Student: The target is a 2-oxoacid:acceptor oxidoreductase family protein from Bilophila wadsworthia.

Target sequence: MKQYQIIIAGSGGQGIIVMGQMLARAALLEGRNAAQTQSYGIAQRGGFCAAEVITDEDEILFQQVERPDTVVVLGREAAERFACTPAPVIYDSDIIPFAGGGWIGLPLSTLATRAGNARASNAAGTGALVALTGMVRLESFLQALDGFKGAVREANIKAAQAGYAALMDLFHEGAPHGH

Starting minibinder: MSEKLERARELVRIAARIHFKDDPEAYELVEDVADDEELFIKFVELMKEKGASPAALKKYAKELKEEKKKKQ

Predicted starting complex, target first:
Amino acid sequence: MKQYQIIIAGSGGQGIIVMGQMLARAALLEGRNAAQTQSYGIAQRGGFCAAEVITDEDEILFQQVERPDTVVVLGREAAERFACTPAPVIYDSDIIPFAGGGWIGLPLSTLATRAGNARASNAAGTGALVALTGMVRLESFLQALDGFKGAVREANIKAAQAGYAALMDLFHEGAPHGH
Amino acid sequence: MSEKLERARELVRIAARIHFKDDPEAYELVEDVADDEELFIKFVELMKEKGASPAALKKYAKELKEEKKKKQ
């Protein structure tokens, strides 16, 4: 029986919560159960915002994330909130200048901009999370993102693919060049 | 040992703990491979060539350990 617990965290914005919903949808497309809850800081817009996602092959009895398998950090306030977490953290190195050795820095804003929408860094970070955890297949996550429309859909899909690939490249960096 | 290889090793251990939290045999196989520099380099090459699903990672670790036993 495999349960996954993850947090996507940043500052204010529909993009955090919606991306958590897309990850939960990907799990549902695979025939798993999913629950998503959300957290906000005291400030209205621009403050701390997090999506908490649990997926399980079995019934989910408690919907709050207690021990995240991974946290995606997309802003400085979120980085401060998770500074002492024992969980693996994927963070946007374009925004957060330095984090401890247990944190995985990826240029998520750069990847999103290359994908066509700087606001798609949440999709890039979640694509990297999918690569690290294997909680859903990438194809299922891309299928969930297909629910967006037009240029936003295309940018989110490209950003997720780029984030996934960027994490996979970190696995490969130590390998000698073959031919 | 390069910093890049050591970071890749750390990442594989993180991924294995998540992937195999209910399969301690698989976790031990991947951890053993991660502890052996020669095997780990081959493991990473397999990940790049053939993918990194949980079932694939378990298979690569098993095969690499078997190959090493045959050479000994």

All structures and binding outcomes here are computer predictions, not measurements.

Would ordering A8N with K48L give me a better predicted binder? Binder Ala8 rests against target Phe171, and binder Lys48 against target His172.

Tutor: No, a worse one. The model cannot place this variant reliably on the target, so its contacts offer no explanation, and neither change can be singled out.

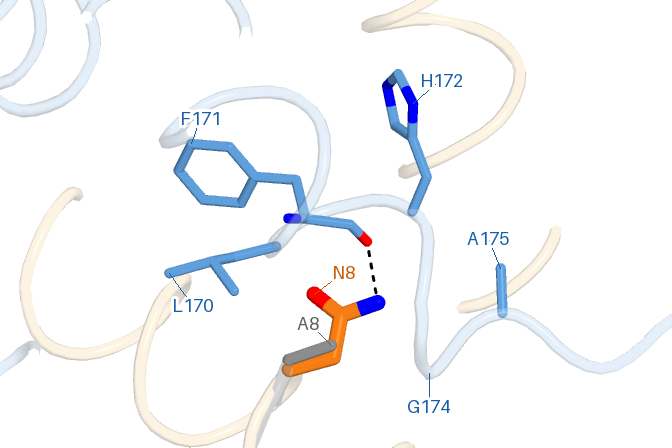
A8N near target Leu170, Phe171 and His172, with the old side chain gray, the new one orange and target residues blue. Dashes in these pictures mark polar contacts in a single prediction; the description keeps to bonds found in a majority of the models.

Student: Would V44L help or hurt? Val44, in the binder's third helix, meets target His172 and Ala175.

Tutor: It is predicted to help. Leu44 lies against target Gly174 and Ala175, perhaps reaching that helix end more easily. Binder His19 also gains a hydrogen bond to the target's Leu132 backbone, though binder Leu5 and Ala15 lose contacts. V44L joins the parent sequence.

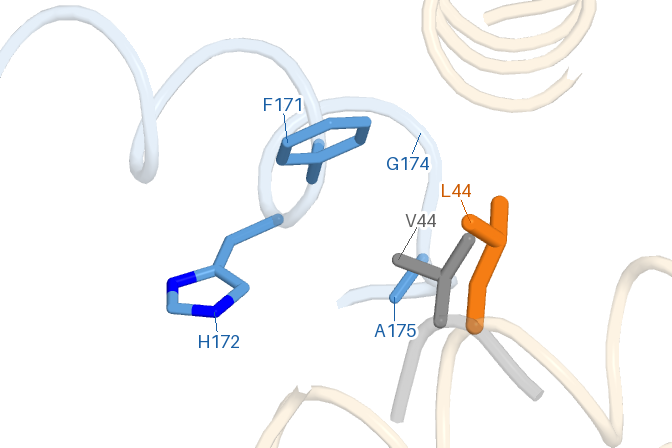
V44L with target Phe171, His172, Gly174 and Ala175.

Student: Does E45M make the association less stable? Binder Glu45 only grazes target Ala175 and Pro176.

Tutor: No, predicted stability is about the same. Met45 makes no lasting target contact, so the parent sequence keeps glutamate.

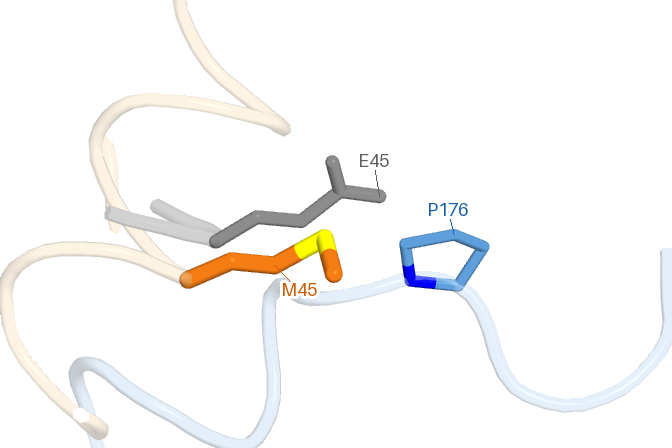
E45M beside target Pro176.

Student: Is A8L tolerated without loss of affinity? Ala8, in the binder's first helix, now just brushes target Leu170, Phe171 and Gly174.

Tutor: No, predicted affinity falls. Leu8 presses against target Phe171 and Gly174, but binder Lys4, Ile18 and Leu44 lose contacts. Although binder Arg17 gains one, the extra bulk probably shifts the binder out of its fit.

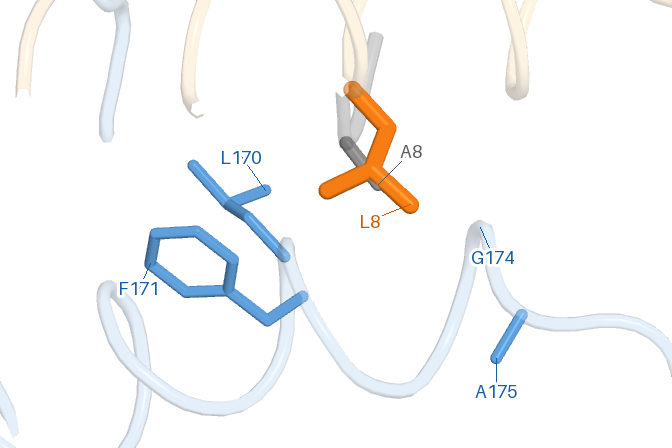
A8L among target Leu170, Phe171, Gly174 and Ala175.

Student: What does L11I do to the strength of the complex? Binder Leu11 nestles against target Ile104, Leu170 and Phe171.

Tutor: Nothing notable in the prediction. Ile11 keeps the same partners, suggesting this hydrophobic patch accepts either shape. Leucine stays.

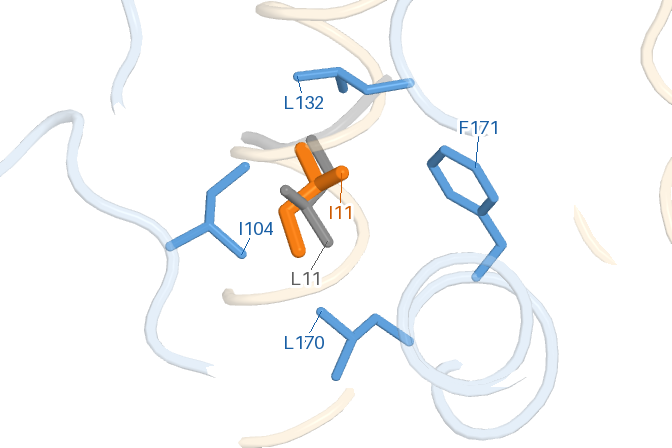
L11I facing target Ile104, Leu132, Leu170 and Phe171.

Student: Would ordering I14L with D22N give me a better binder? Binder Ile14 touches target Pro88 and Leu132, while Asp22, in a binder loop, skims target Met1 and Lys2.

Tutor: No, the prediction is worse. Leu14 keeps target Pro88 but loses Leu132, and Asn22 skims only Lys2. Poorer hydrophobic fit or the missing negative charge could be responsible.

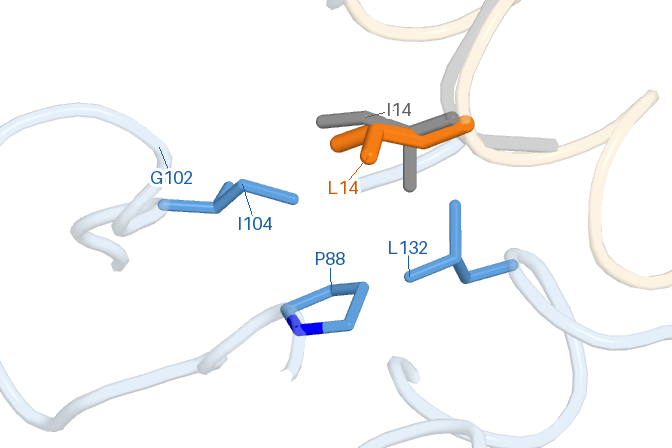
I14L with target Pro88, Gly102, Ile104 and Leu132.

Student: Would H19Q help or hurt? Binder His19 leans on target Thr133 and hydrogen-bonds to the backbone of target Leu132 and Thr133.

Tutor: It helps, according to the model. Gln19 keeps the Leu132 bond and Thr133 contact, and its own backbone bonds to target Lys2. Binder Pro54 also settles against target Gly134. A flexible amide may satisfy the target backbone more comfortably than a rigid ring. H19Q is carried forward.

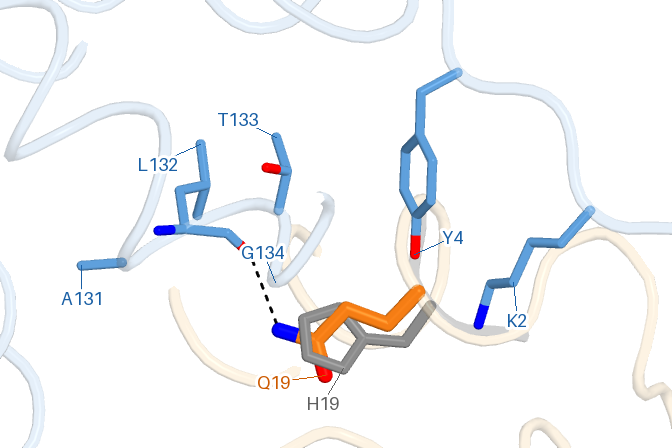
H19Q near target Lys2, Leu132, Thr133 and Gly134.

Student: Does K21R make the association less stable? Lys21, in a binder loop, forms a salt bridge with target Asp69 and a hydrogen bond to the target's Gln3 backbone.

Tutor: No, computed stability is similar. Arg21 makes both interactions, so either positive side chain seems to serve. Lysine stays.

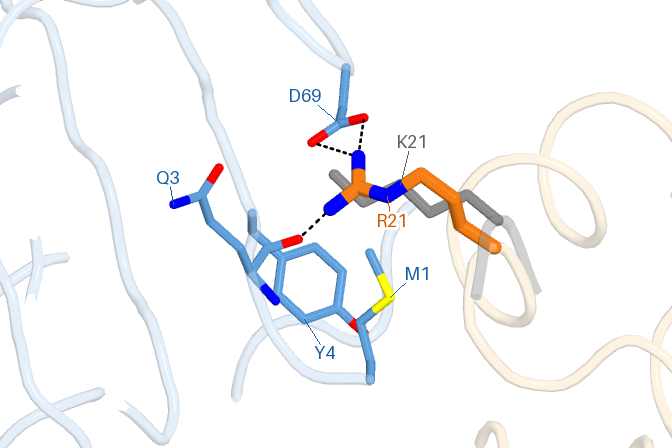
K21R with target Met1, Gln3, Tyr4 and Asp69.

Student: Is E45M tolerated now that the parent sequence has Gln19? Binder Glu45 still sits at the fringe of target Ala175 and Pro176.

Tutor: Yes, and predicted affinity even improves, so E45M is kept. Met45 only grazes target Ala175, which does not explain the gain. Since this change was neutral earlier, its benefit may depend on context.

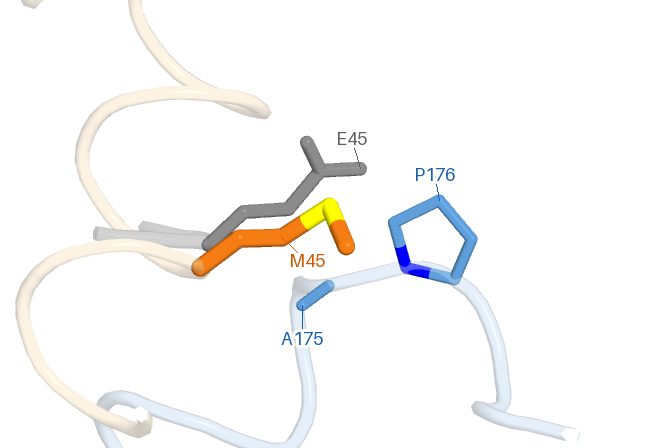
E45M beside target Ala175 and Pro176.

Student: What does Q19L do to the complex? Binder Gln19 touches target Thr133 and hydrogen-bonds to target Lys2 and the Leu132 backbone.

Tutor: It weakens the predicted complex greatly. Only the bond from the binder's backbone to target Lys2 survives, while binder Ala52 and Pro54 lose target Met168 and Gly134. Unlike histidine or glutamine, leucine has no side-chain hydrogen-bonding group, which probably leaves the target's Leu132 backbone unsatisfied.

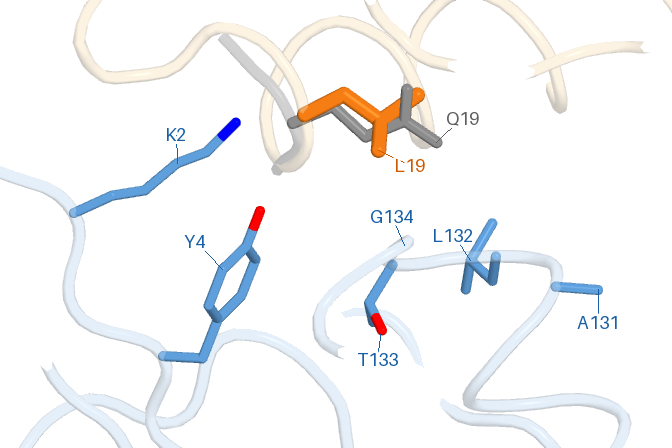
Q19L near target Lys2, Leu132, Thr133 and Gly134.

Student: Would ordering I41W give me a better binder? Ile41, in the binder's third helix, rests on target Pro176.

Tutor: No, it is predicted to be worse. Trp41 still meets Pro176 and gains no new partner. The contacts do not reveal why it suffers.

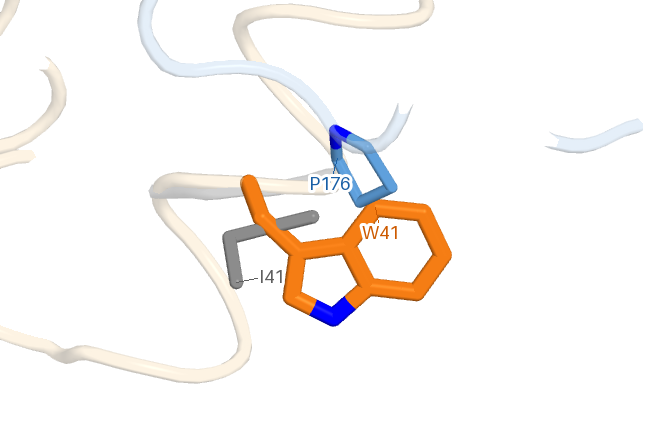
I41W against target Pro176.

Student: Would L11N help or hurt? Binder Leu11 now sits among target Ile104, Leu167, Leu170 and Phe171.

Tutor: It hurts badly in the prediction. Asn11 retains only Phe171, and binder Ala8, Leu44 and Pro54 lose contacts. New interactions, including a salt bridge from binder Arg7 to target Glu173, do not compensate. A shorter, polar side chain probably fills this greasy patch poorly, whereas isoleucine could manage.

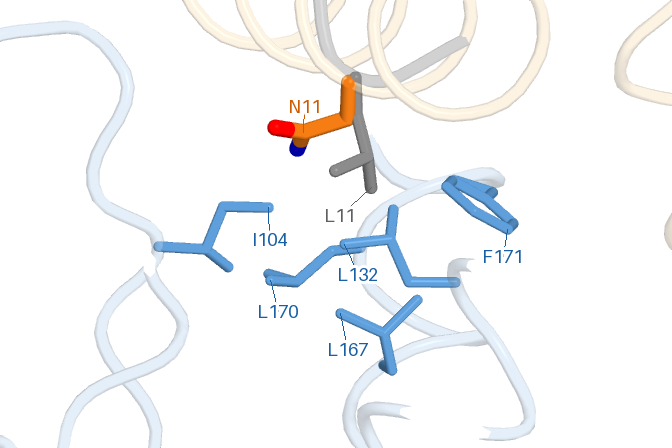
L11N facing target Ile104, Leu132, Leu167, Leu170 and Phe171.

Student: Does L44I make the association less stable? Binder Leu44 lies along target Gly174 and Ala175.

Tutor: No, modelled stability hardly changes. Ile44 touches target His172 and Ala175, as valine did, and binder Pro54 loses target Gly134. Side-chain size may therefore matter more here than the exact partners. Leucine stays.

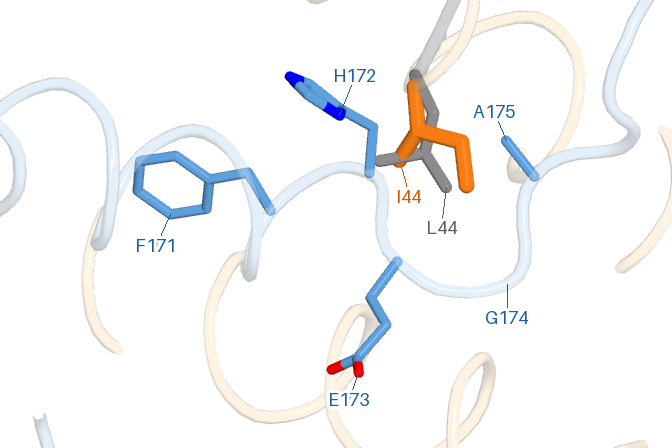
L44I beside the target stretch from Phe171 to Ala175.

Student: Is P54K tolerated without loss of affinity? Pro54, in the binder's fourth helix, sits against target Gly134.

Tutor: No, predicted affinity drops. Lys54 merely brushes target Tyr4. Binder Gln19 takes over the Gly134 contact but loses its bond to target Lys2. Compact proline may suit this spot, or help shape the binder's helix.

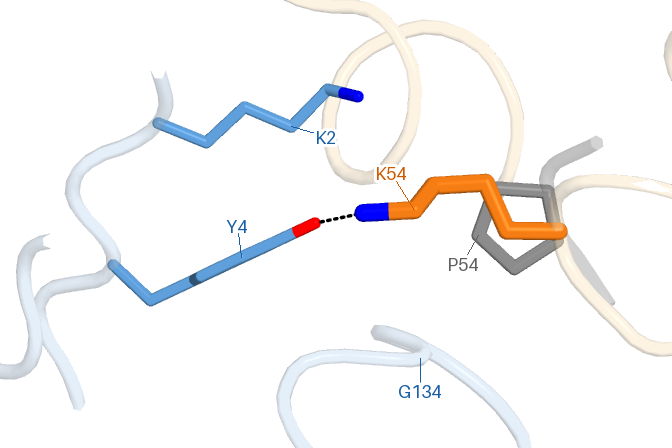
P54K with target Lys2, Tyr4 and Gly134.

Student: What do A15M and K21W together do to the complex? Binder Ala15 touches target Phe171, and binder Lys21 bonds to target Asp69 and the Gln3 backbone.

Tutor: They weaken it sharply in the model. Met15 reaches target Leu132 as well as Phe171. Trp21 lies against target Lys2 and Gln3 and keeps the hydrogen bond, but the salt bridge is gone. Either that loss or crowding by methionine could outweigh the added contacts.

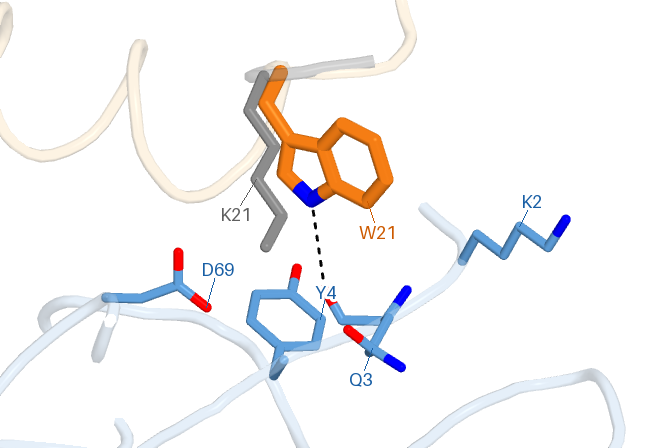
K21W with target Lys2, Gln3, Tyr4 and Asp69.

Student: Would ordering I18H give me a better binder? Ile18, in the binder's first helix, fits against target Tyr4, Leu132 and Thr133.

Tutor: No, a far worse one by prediction. His18 hydrogen-bonds with target Tyr4, Asp69 and Thr70, but leaves Leu132. Binder Gln19 loses its Leu132 bond, binder Ala52 and Pro54 lose contacts, and binder Asp22 approaches the like-charged target Glu57. The new polar bonds apparently cannot replace a snug hydrophobic fit.

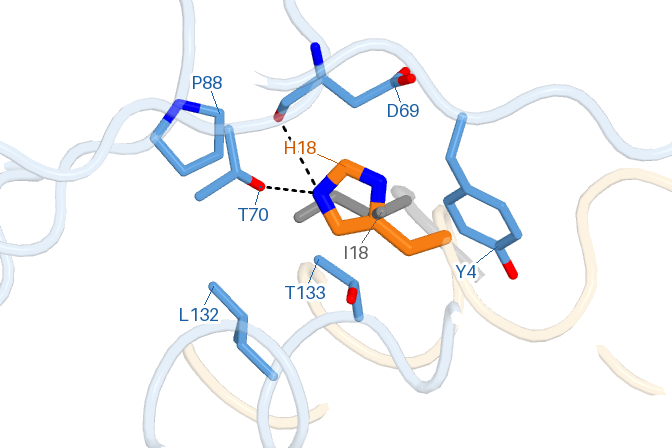
I18H among target Tyr4, Asp69, Thr70, Leu132 and Thr133.

Student: Would I41E help or hurt? Binder Ile41 still rests on target Pro176.

Tutor: Neither, really, in the prediction. Glu41 keeps that contact, and binder Met45 moves against target Ala175 and Pro176 while binder Leu5 loses target Gly174. This position may be exposed enough to accept a charge. Isoleucine stays.

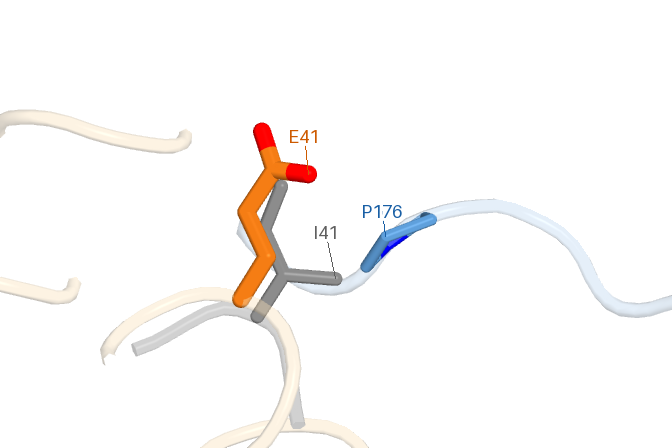
I41E against target Pro176.

Student: Does E10A with V12A make the association less stable? In the binder's first helix, Glu10 skims target Gly102 and Val12 touches target Phe171.

Tutor: No, the predicted association becomes more stable, and both are kept. Ala10 has no lasting target contact and Ala12 only brushes Phe171. Binder Leu44 now reaches Phe171, though binder Leu5 loses target Gly174. Smaller side chains may let the helices settle better, but neither change can be credited alone.

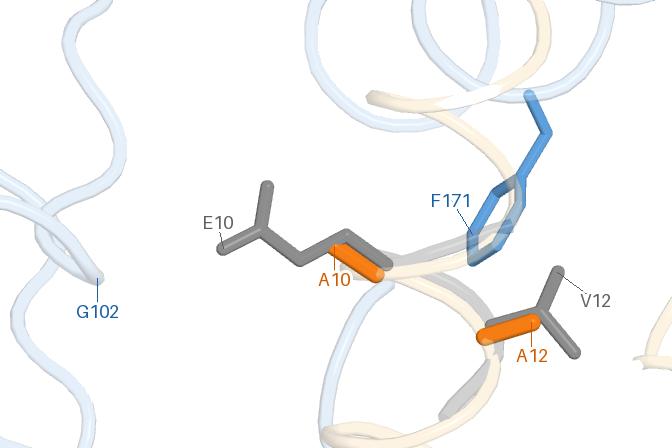
V12A and E10A with target Gly102 and Phe171.

Student: Which design comes out best overall?

Tutor: That last variant, carrying E10A, V12A, H19Q, V44L and E45M. Its interface is modelled with confidence, and it is predicted to bind far better than the starting design.

Final sequence: MSEKLERARALARIAARIQFKDDPEAYELVEDVADDEELFIKFLMLMKEKGASPAALKKYAKELKEEKKKKQ

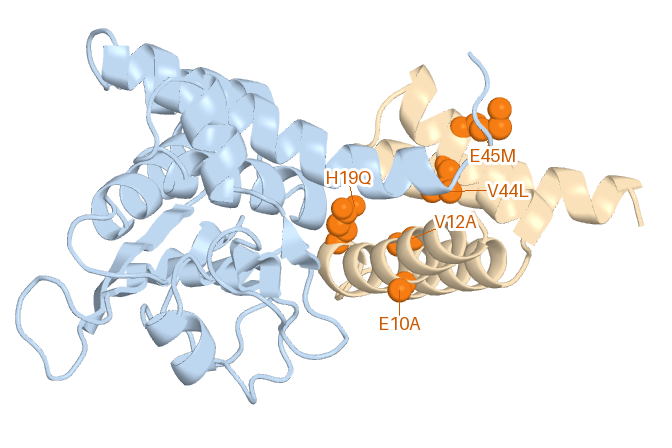
The whole final complex, with the target pale blue, the binder pale orange and side chains that differ from the start as orange spheres.

Student: What does this target want from a binder?

Tutor: The predictions favor a hydrophobic face along the binder's first helix. That means leucine or isoleucine at 11 against target Ile104, Leu167, Leu170 and Phe171, and isoleucine at 18 against target Tyr4, Leu132 and Thr133. Binder Ile14 covers target Pro88 and Leu132, and small Ala8 sits beside target Phe171. Elsewhere on the binder, they favor leucine or isoleucine at 44 near target Ala175, and proline at 54 against target Gly134.

Among polar contacts, they favor glutamine at binder position 19, bonding to the target's Leu132 backbone, and lysine or arginine at 21, pairing with target Asp69. On the binder, they disfavor asparagine at 11, histidine at 18, leucine at 19, lysine at 54 and extra bulk at 8 or 41. New contacts are not enough when they disturb the fit around them.